# Mutational analysis of a nanobody designed against an archaeal Fido domain-containing protein

The target is a Fido domain-containing protein from Archaea.

Target sequence: MRAIGKKEARRMFGRLKERFGRKKQPTASYNRIEEYNRCRSNIMRVHHLVIVASGEEREVGLEDAVISSAAIDGLCDRIMDCPDWFSKTAVAIDYIANFHPFVEGNKRTALQIAIRLLRNGGYELDDDDETYLFIRNVASGMYDREEVEDWLRCNTHISSL

Starting nanobody, numbered sequentially along the chain: QLQLVETGGGLVKPGGSLRLSCVVSGFRISLFSMAWVRQAPGKELEWVSSISGITGSTYYEDSVKGRFTISTDNAKNTLYLQMSSLKPEDTAVYYCARVSKASPRGRFDHWGQGTQVTVSS

Computed backbone of the complex, before any changes:
């Protein structure tokens, strides 16, 4: 699978980083329902694009196919409850890789969500084979949440932007 | 507490061989990239070799290619450097280090106290 480049990611996903709770423009009041709805929408849109971009015939019609809506609600609550972008990203990878909220594309979606969450915090995670293999290893139960977070801190770099 | 403990250094004649070991505690080397770095007397630190714990890919500085082999034993959480055809210019303190990609230049965030390798007739 070709990685989505930074230009393509900006075109396809550019507005989504503002919806993951970015703090460049502090709100006058906290609105958890609005933040939750943005989180859910961003996750579902990322999954949709992952499935559509795959071109796999066995995945046709599986865009937006979730095991349950409660699984996405649970993911969003866990992400929103984390205090920083690394912990948010670790919980998203762990949840998606282990609970499989989608019928297909869970690991690929976890990768694209991780890239976006970290970018909202000013960090870049490379979209490469090593990162994808790391996510597969998480899905195999090889690492706990703290090890995932340690890996993320060690394998991201500060955005030049 | 993260600890990296190097052993296996010593005095060896040119053309000889040594095997360095680095026993790691506090993190699993199978999750990270690990490296050997050396510092010769009066010189700056020089990257020697690295291995990705995730992919198993190995990388070598040009002057050691074909002479040095990096490897891991994940069950023992141990990194190795097999050195052969040793030359006087290989004389250095050798450090085991964990690679961090957090900086654009690829830095090491943990390393040991090193082991001395001396190649002399």
């Amino acid at each position: 699978m070709r990685a989505i480049g930074k230009k393509e990611a900006r075109r396809m996903f550019g507005r989504l980083k503002e919806r993951f709770g970015r703090k460049k423009q502090p709100t006058a009041s906290y609105n958890r329902i609005e933040e939750y709805n943005r989180c859910r929408s961003n996750i579902m849109r990322v999954h949709h694009l992952v499935i559509v971009a795959s071109g796999e015939e066995r995945e046709v019609g599986l865009e937006d196919a979730v095991i349950s809506s409660a699984a996405i609600d649970g993911l969003c609550d866990r992400i929103m409850d984390c205090p920083d972008w690394f912990s948010k990203t670790a919980v998203a990878i762990d949840y998606i890789a282990n609970f499989h909220p989608f019928v297909e594309g869970n690991k690929r979606t976890a990768l694209q969500i991780a890239i976006r969450l970290l970018r909202n915090g000013g960090y870049e995670l490379d979209d490469d084979d090593e990162t994808y293999l790391f996510i597969r290893n998480v899905a195999s139960g090889m690492y706990d949440r703290e090890e995932v977070e340690d890996w993320l801190r060690c394998n991201t770099h500060i955005s030049s932007l | 507490q993260l600890q990296l403990v190097e052993t296996g250094g010593g005095l060896v004649k040119p053309g000889g061989s040594l095997r360095l070991s680095c026993v790691v505690s506090g993190f699993r080397i199978s999750l990270f990239s690990m490296a050997w770095v050396r510092q010769a007397p009066g010189k700056e630190l020089e990257w020697v070799s690295s291995i990705s714990g995730i992919t198993g890919s190995t990388y070598y500085e040009d002057s050691v290619k074909g002479r040095f082999t990096i490897s891991t034993d994940n069950a023992k959480n141990t990194l190795y450097l097999q050195m052969s055809s040793l030359k006087p210019e290989d004389t250095a303190v050798y450090y085991c280090a964990r690679v961090s990609k957090a900086s654009p230049r690829g830095r090491f965030d943990h390393w040991g106290q090193g082991t001395q390798v001396t190649v002399s007739s």

All structures and effects on binding are computational predictions, untested by experiment.

## Round 1: V99→H

The CDR3 mutation V99→H is predicted to be damaging, so the starting design remains the running best. Valine only grazes target C154, yet with histidine the nanobody cannot be placed reliably. So slight a contact does not explain the loss.

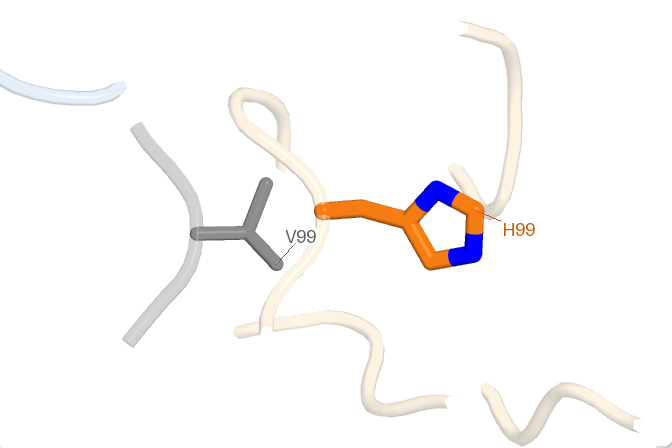
V99→H, with the old side chain gray and the new one orange; target residues, blue in close-ups, are too distant to appear here. Each close-up shows one of several predicted models, with close polar atoms joined by dashes; the text counts only contacts that most of the models share.

## Round 2: A102→I/F108→Y

A102→I/F108→Y is predicted to be advantageous, and both CDR3 mutations are carried forward. Isoleucine keeps alanine's backbone hydrogen bond with target T156 and adds packing against F86 and I158. Neither aromatic residue at binder position 108 touches the target consistently. The added hydrophobic contact is a plausible cause, although the mutations are not tested separately.

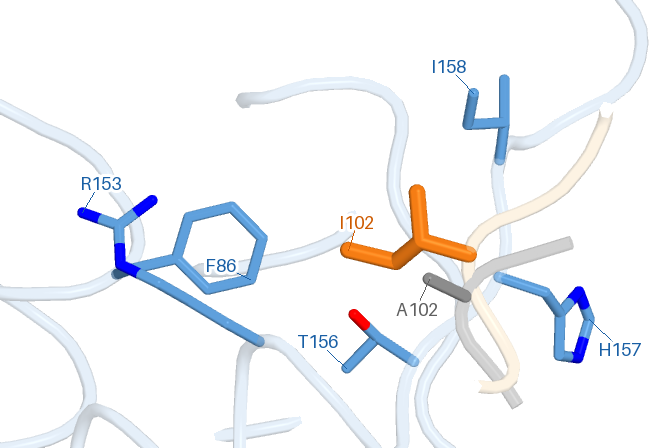
A102→I beside target F86, T156 and I158.

## Round 3: R28→S

In CDR1, R28→S is predicted to be severely damaging and is discarded. Arginine forms a salt bridge with target E147 and a hydrogen bond to the backbone of M142. The serine variant has no dependable pose, probably because it lacks the charge and reach these interactions require.

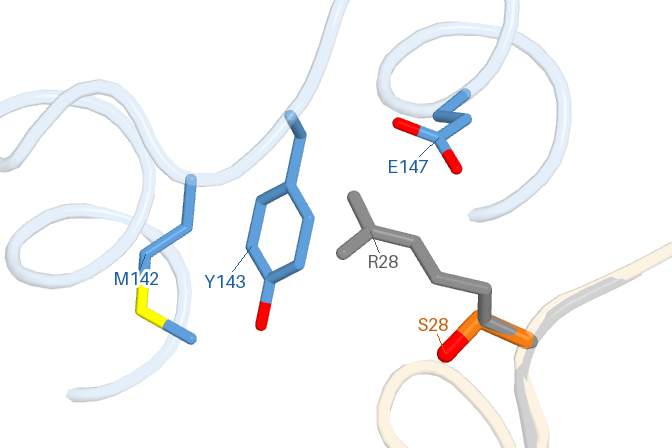
R28→S overlaid on the earlier pose, near target M142, Y143 and E147.

## Round 4: S103→L/R107→S

A predicted advantage brings S103→L/R107→S into the running best. Neither original CDR3 residue has a lasting target contact. Leucine now brushes target I158, while binder S107 stays uninvolved. These contacts say little about why the pair helps or which mutation matters.

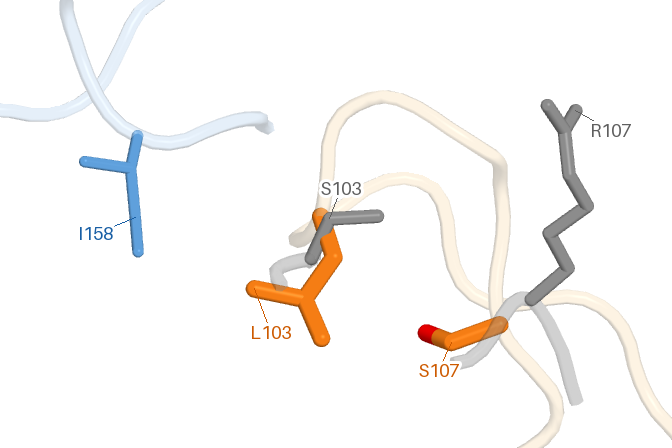
S103→L/R107→S with target I158.

## Round 5: T55→M/R98→W

T55→M/R98→W is rejected, as it is predicted to be highly damaging. In the running best, CDR2 residue T55 rests against target E130, and CDR3 residue R98 pairs with target D150. The variant's placement is uncertain. Replacing a salt bridge with a bulky neutral ring could account for this, but methionine may contribute.

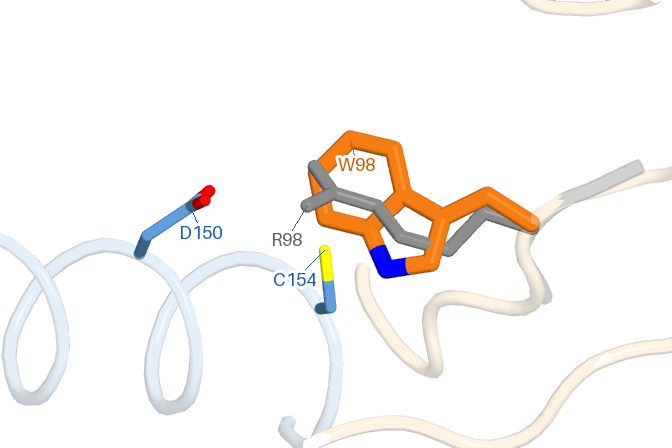
R98→W superimposed on the earlier pose, with target D150 and C154.

## Round 6: R28→Y

R28→Y is predicted to be damaging, and arginine stays. Tyrosine lies against target E147 but loses both the salt bridge and the hydrogen bond to M142. Its remaining contact may explain why it fares less badly than serine.

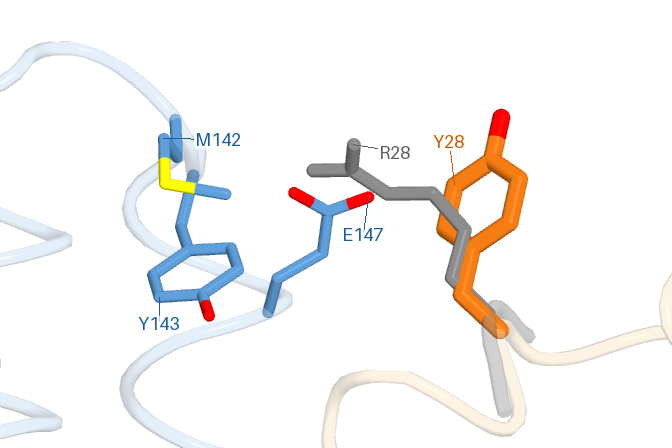
R28→Y beside target M142, Y143 and E147.

## Round 7: R28→K/V99→I

R28→K/V99→I is predicted to be tolerated, with no clear gain, leaving the running best unchanged. Lysine reproduces arginine's bonds to target E147 and M142, and isoleucine, like valine, only skims target C154. Alongside the serine and tyrosine results, this suggests that binder position 28 needs a long, positive side chain.

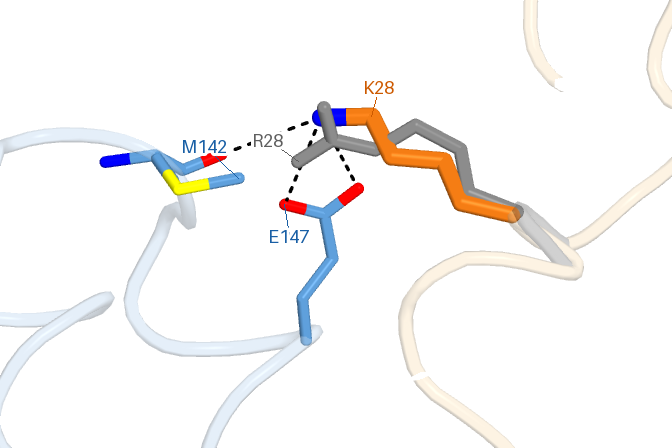
R28→K near target M142 and E147, with the old binder overlaid on the new pose.

## Round 8: L31→R

Severe damage is predicted for L31→R, which is dropped. This CDR1 leucine nestles among target F134, Y143, E147 and W151, and its backbone hydrogen-bonds to W151. Arginine yields no reliable pose. Despite the nearby glutamate, this largely aromatic patch appears unsuited to a long, charged residue.

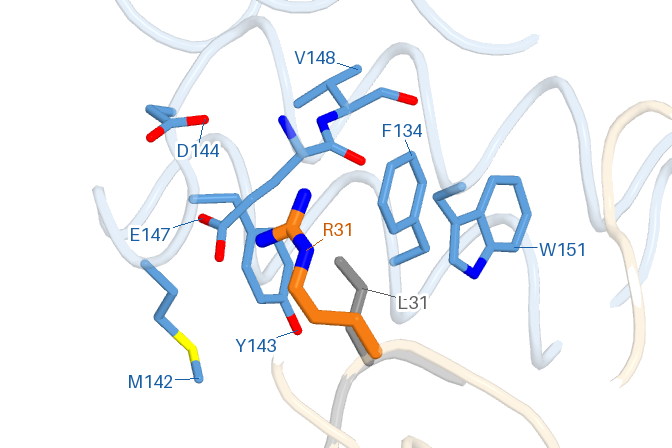
L31→R placed on the earlier pose, among target F134, Y143, E147 and W151.

## Round 9: F32→N/I102→E

F32→N/I102→E is predicted to be strongly damaging and is not kept. Binder F32 covers target D150, W151 and C154. Binder I102 by now lies against target Y123 and I158, with backbone bonds to T156 and I158. The variant cannot be positioned with confidence. Both mutations replace hydrophobic packing groups with polar ones, so either could be responsible.

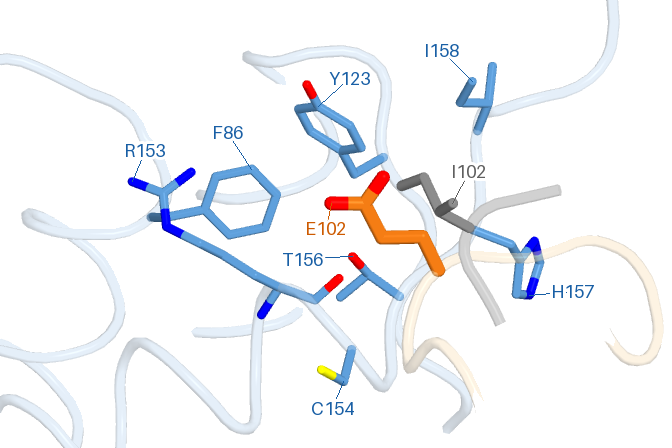
I102→E overlaid on the earlier pose, near target F86, Y123, T156 and I158.

## Round 10: K101→T

On its own, K101→T is predicted to be very damaging, so lysine is retained. This CDR3 residue forms a salt bridge with target E130, leans on N155 and shares a backbone hydrogen bond with C154. No convincing pose emerges with threonine, which is neutral and probably too short to replace the side-chain contacts.

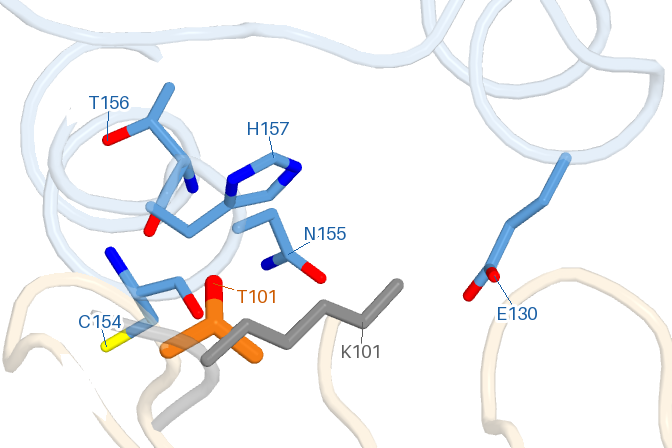
K101→T superimposed on the earlier pose, with target E130, C154 and N155.

## Round 11: F32→Y/I54→V

F32→Y/I54→V is predicted to be severely damaging and is set aside. Tyrosine preserves the packing on target D150, W151 and C154 and even adds a hydrogen bond to D150. Valine, in CDR2, still meets target E130, L133 and F134. The contacts thus leave the loss unexplained, although burying a hydroxyl or shortening a hydrophobic side chain could carry a cost.

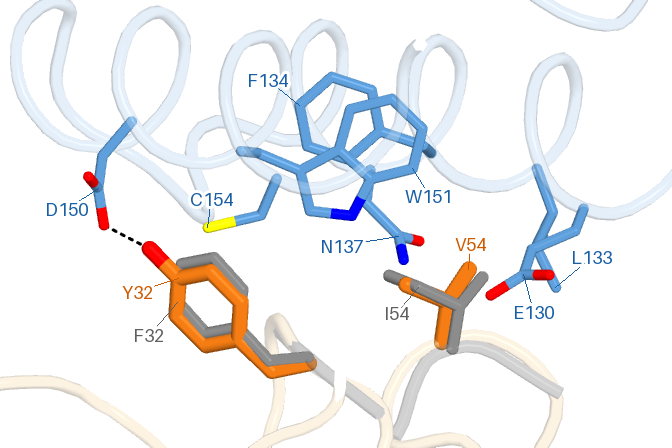
F32→Y/I54→V with target E130, L133, F134, D150, W151 and C154.

## Round 12: S100→W

S100→W is predicted to be advantageous and joins the running best. Where serine scarcely reaches target R153 and C154, tryptophan packs against K6, A9, R10 and C154 and hydrogen-bonds to the R153 backbone. Its broad ring plausibly helps by bridging helices distant in sequence. The pose also shifts, giving binder E44 a salt bridge with target R2, and binder L45 a backbone bond with target A3.

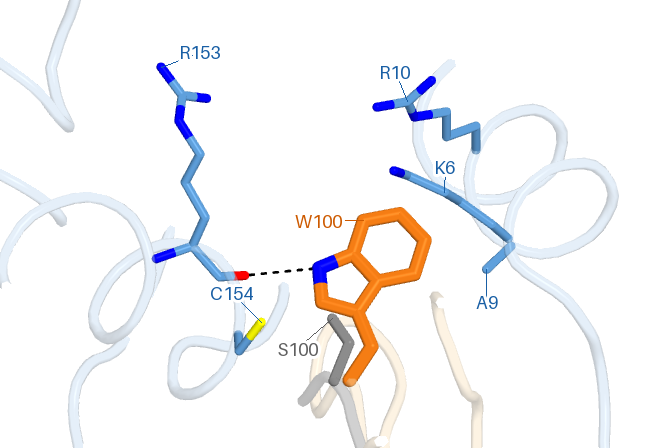
S100→W among target K6, A9, R10, R153 and C154, with the old binder overlaid on the new pose.

## Round 13: R98→K/K101→Y

The prediction for R98→K/K101→Y is heavy damage, and neither mutation is adopted. The original residues form salt bridges with target D150 and E130, respectively, whereas the variant has no trustworthy pose. Losing the charge at binder position 101 would fit round 10, but the shorter lysine at 98 may also matter.

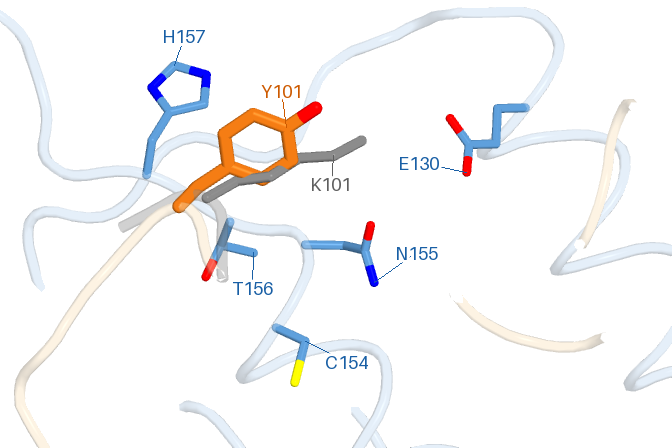
K101→Y placed on the earlier pose, near target E130, C154 and N155.

## Round 14: R105→G

R105→G, in CDR3, is predicted to be advantageous and is carried forward. Arginine sits close to the similarly charged target R2, so glycine, which just brushes target M1, probably relieves repulsion. Elsewhere, binder I102 gains contact with target H157 and binder L103 with target I4, while binder L45 loses its bond to target A3.

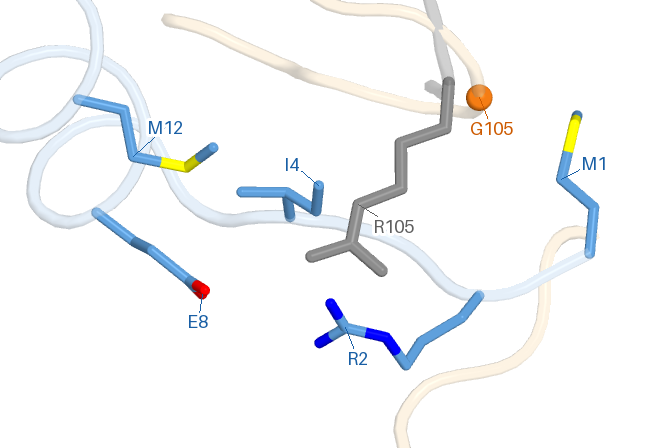
R105→G near target M1, R2 and I4.

## Round 15: W100→L/P104→D

W100→L/P104→D is predicted to be damaging, and the running best stands. Of tryptophan's target partners, leucine keeps only C154, and binder Y108 also loses its packing on target A3. Neither proline nor aspartate at 104 engages the target steadily. The smaller residue at 100 is the likelier cause, though removing proline could alter the loop.

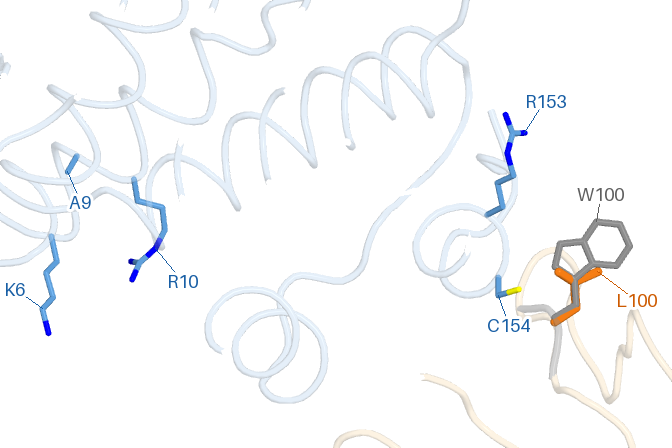
W100→L with target K6, A9, R10, R153 and C154.

## Round 16: L103→S/G105→R

Damage is predicted for L103→S/G105→R, so it is not retained. Binder L103 has come to rest against target I4, A9 and M12, whereas serine merely grazes H157. The restored arginine finds no stable partner. Binder W100, I102 and Y108 also lose packing on target A9, Y123 and A3, respectively, suggesting a wider loosening of CDR3 that cannot be assigned to either mutation alone.

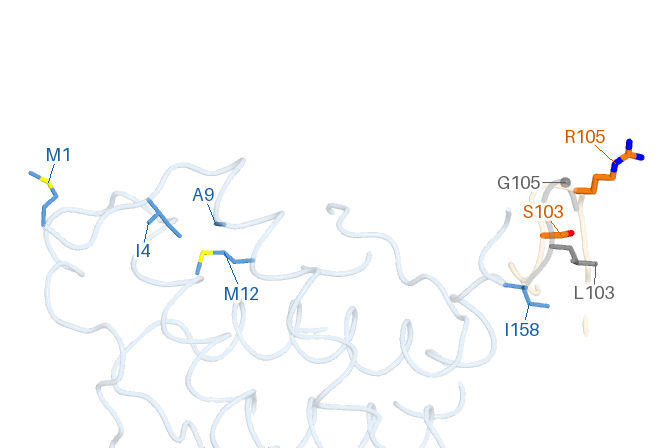
L103→S/G105→R near target M1, I4, A9, M12 and I158.

## The final design and the target's preferences

The best design is that of round 14, which carries S100→W/A102→I/S103→L/R105→G/R107→S/F108→Y, all in CDR3. It is predicted to be far better than the starting nanobody, and its interface is modeled with confidence.

Final sequence: QLQLVETGGGLVKPGGSLRLSCVVSGFRISLFSMAWVRQAPGKELEWVSSISGITGSTYYEDSVKGRFTISTDNAKNTLYLQMSSLKPEDTAVYYCARVWKILPGGSYDHWGQGTQVTVSS

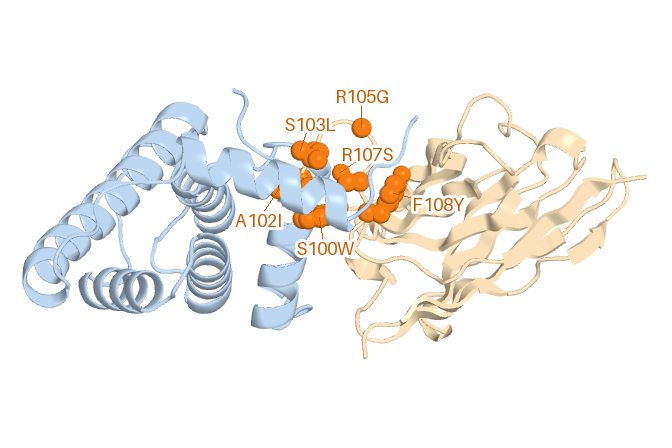
The final complex, with the target pale blue, the binder pale orange and the mutated side chains as orange spheres.

The predictions favor long, positive side chains opposite the target's acidic residues: arginine or lysine at binder position 28 for E147, R98 for D150 and K101 for E130. They also favor keeping hydrophobic L31, F32 and I54 against the target helices bearing F134 and W151.

In CDR3, the preferred pattern is a large aromatic residue at 100 and aliphatic residues at 102 and 103, which together engage both ends of the target chain. Backbone hydrogen bonds from binder K101, I102, G106 and Y108 accompany this packing. The preferences at 32, 54, 98, 102 and 103 are less certain because they rest on paired mutations.

The predictions argue against removing the salt bridges, putting polar or charged residues at the hydrophobic positions, introducing histidine at 99, or keeping a positive charge at 105 near target R2. Even the conservative pair F32→Y/I54→V is disfavored, although it preserves the modeled contacts.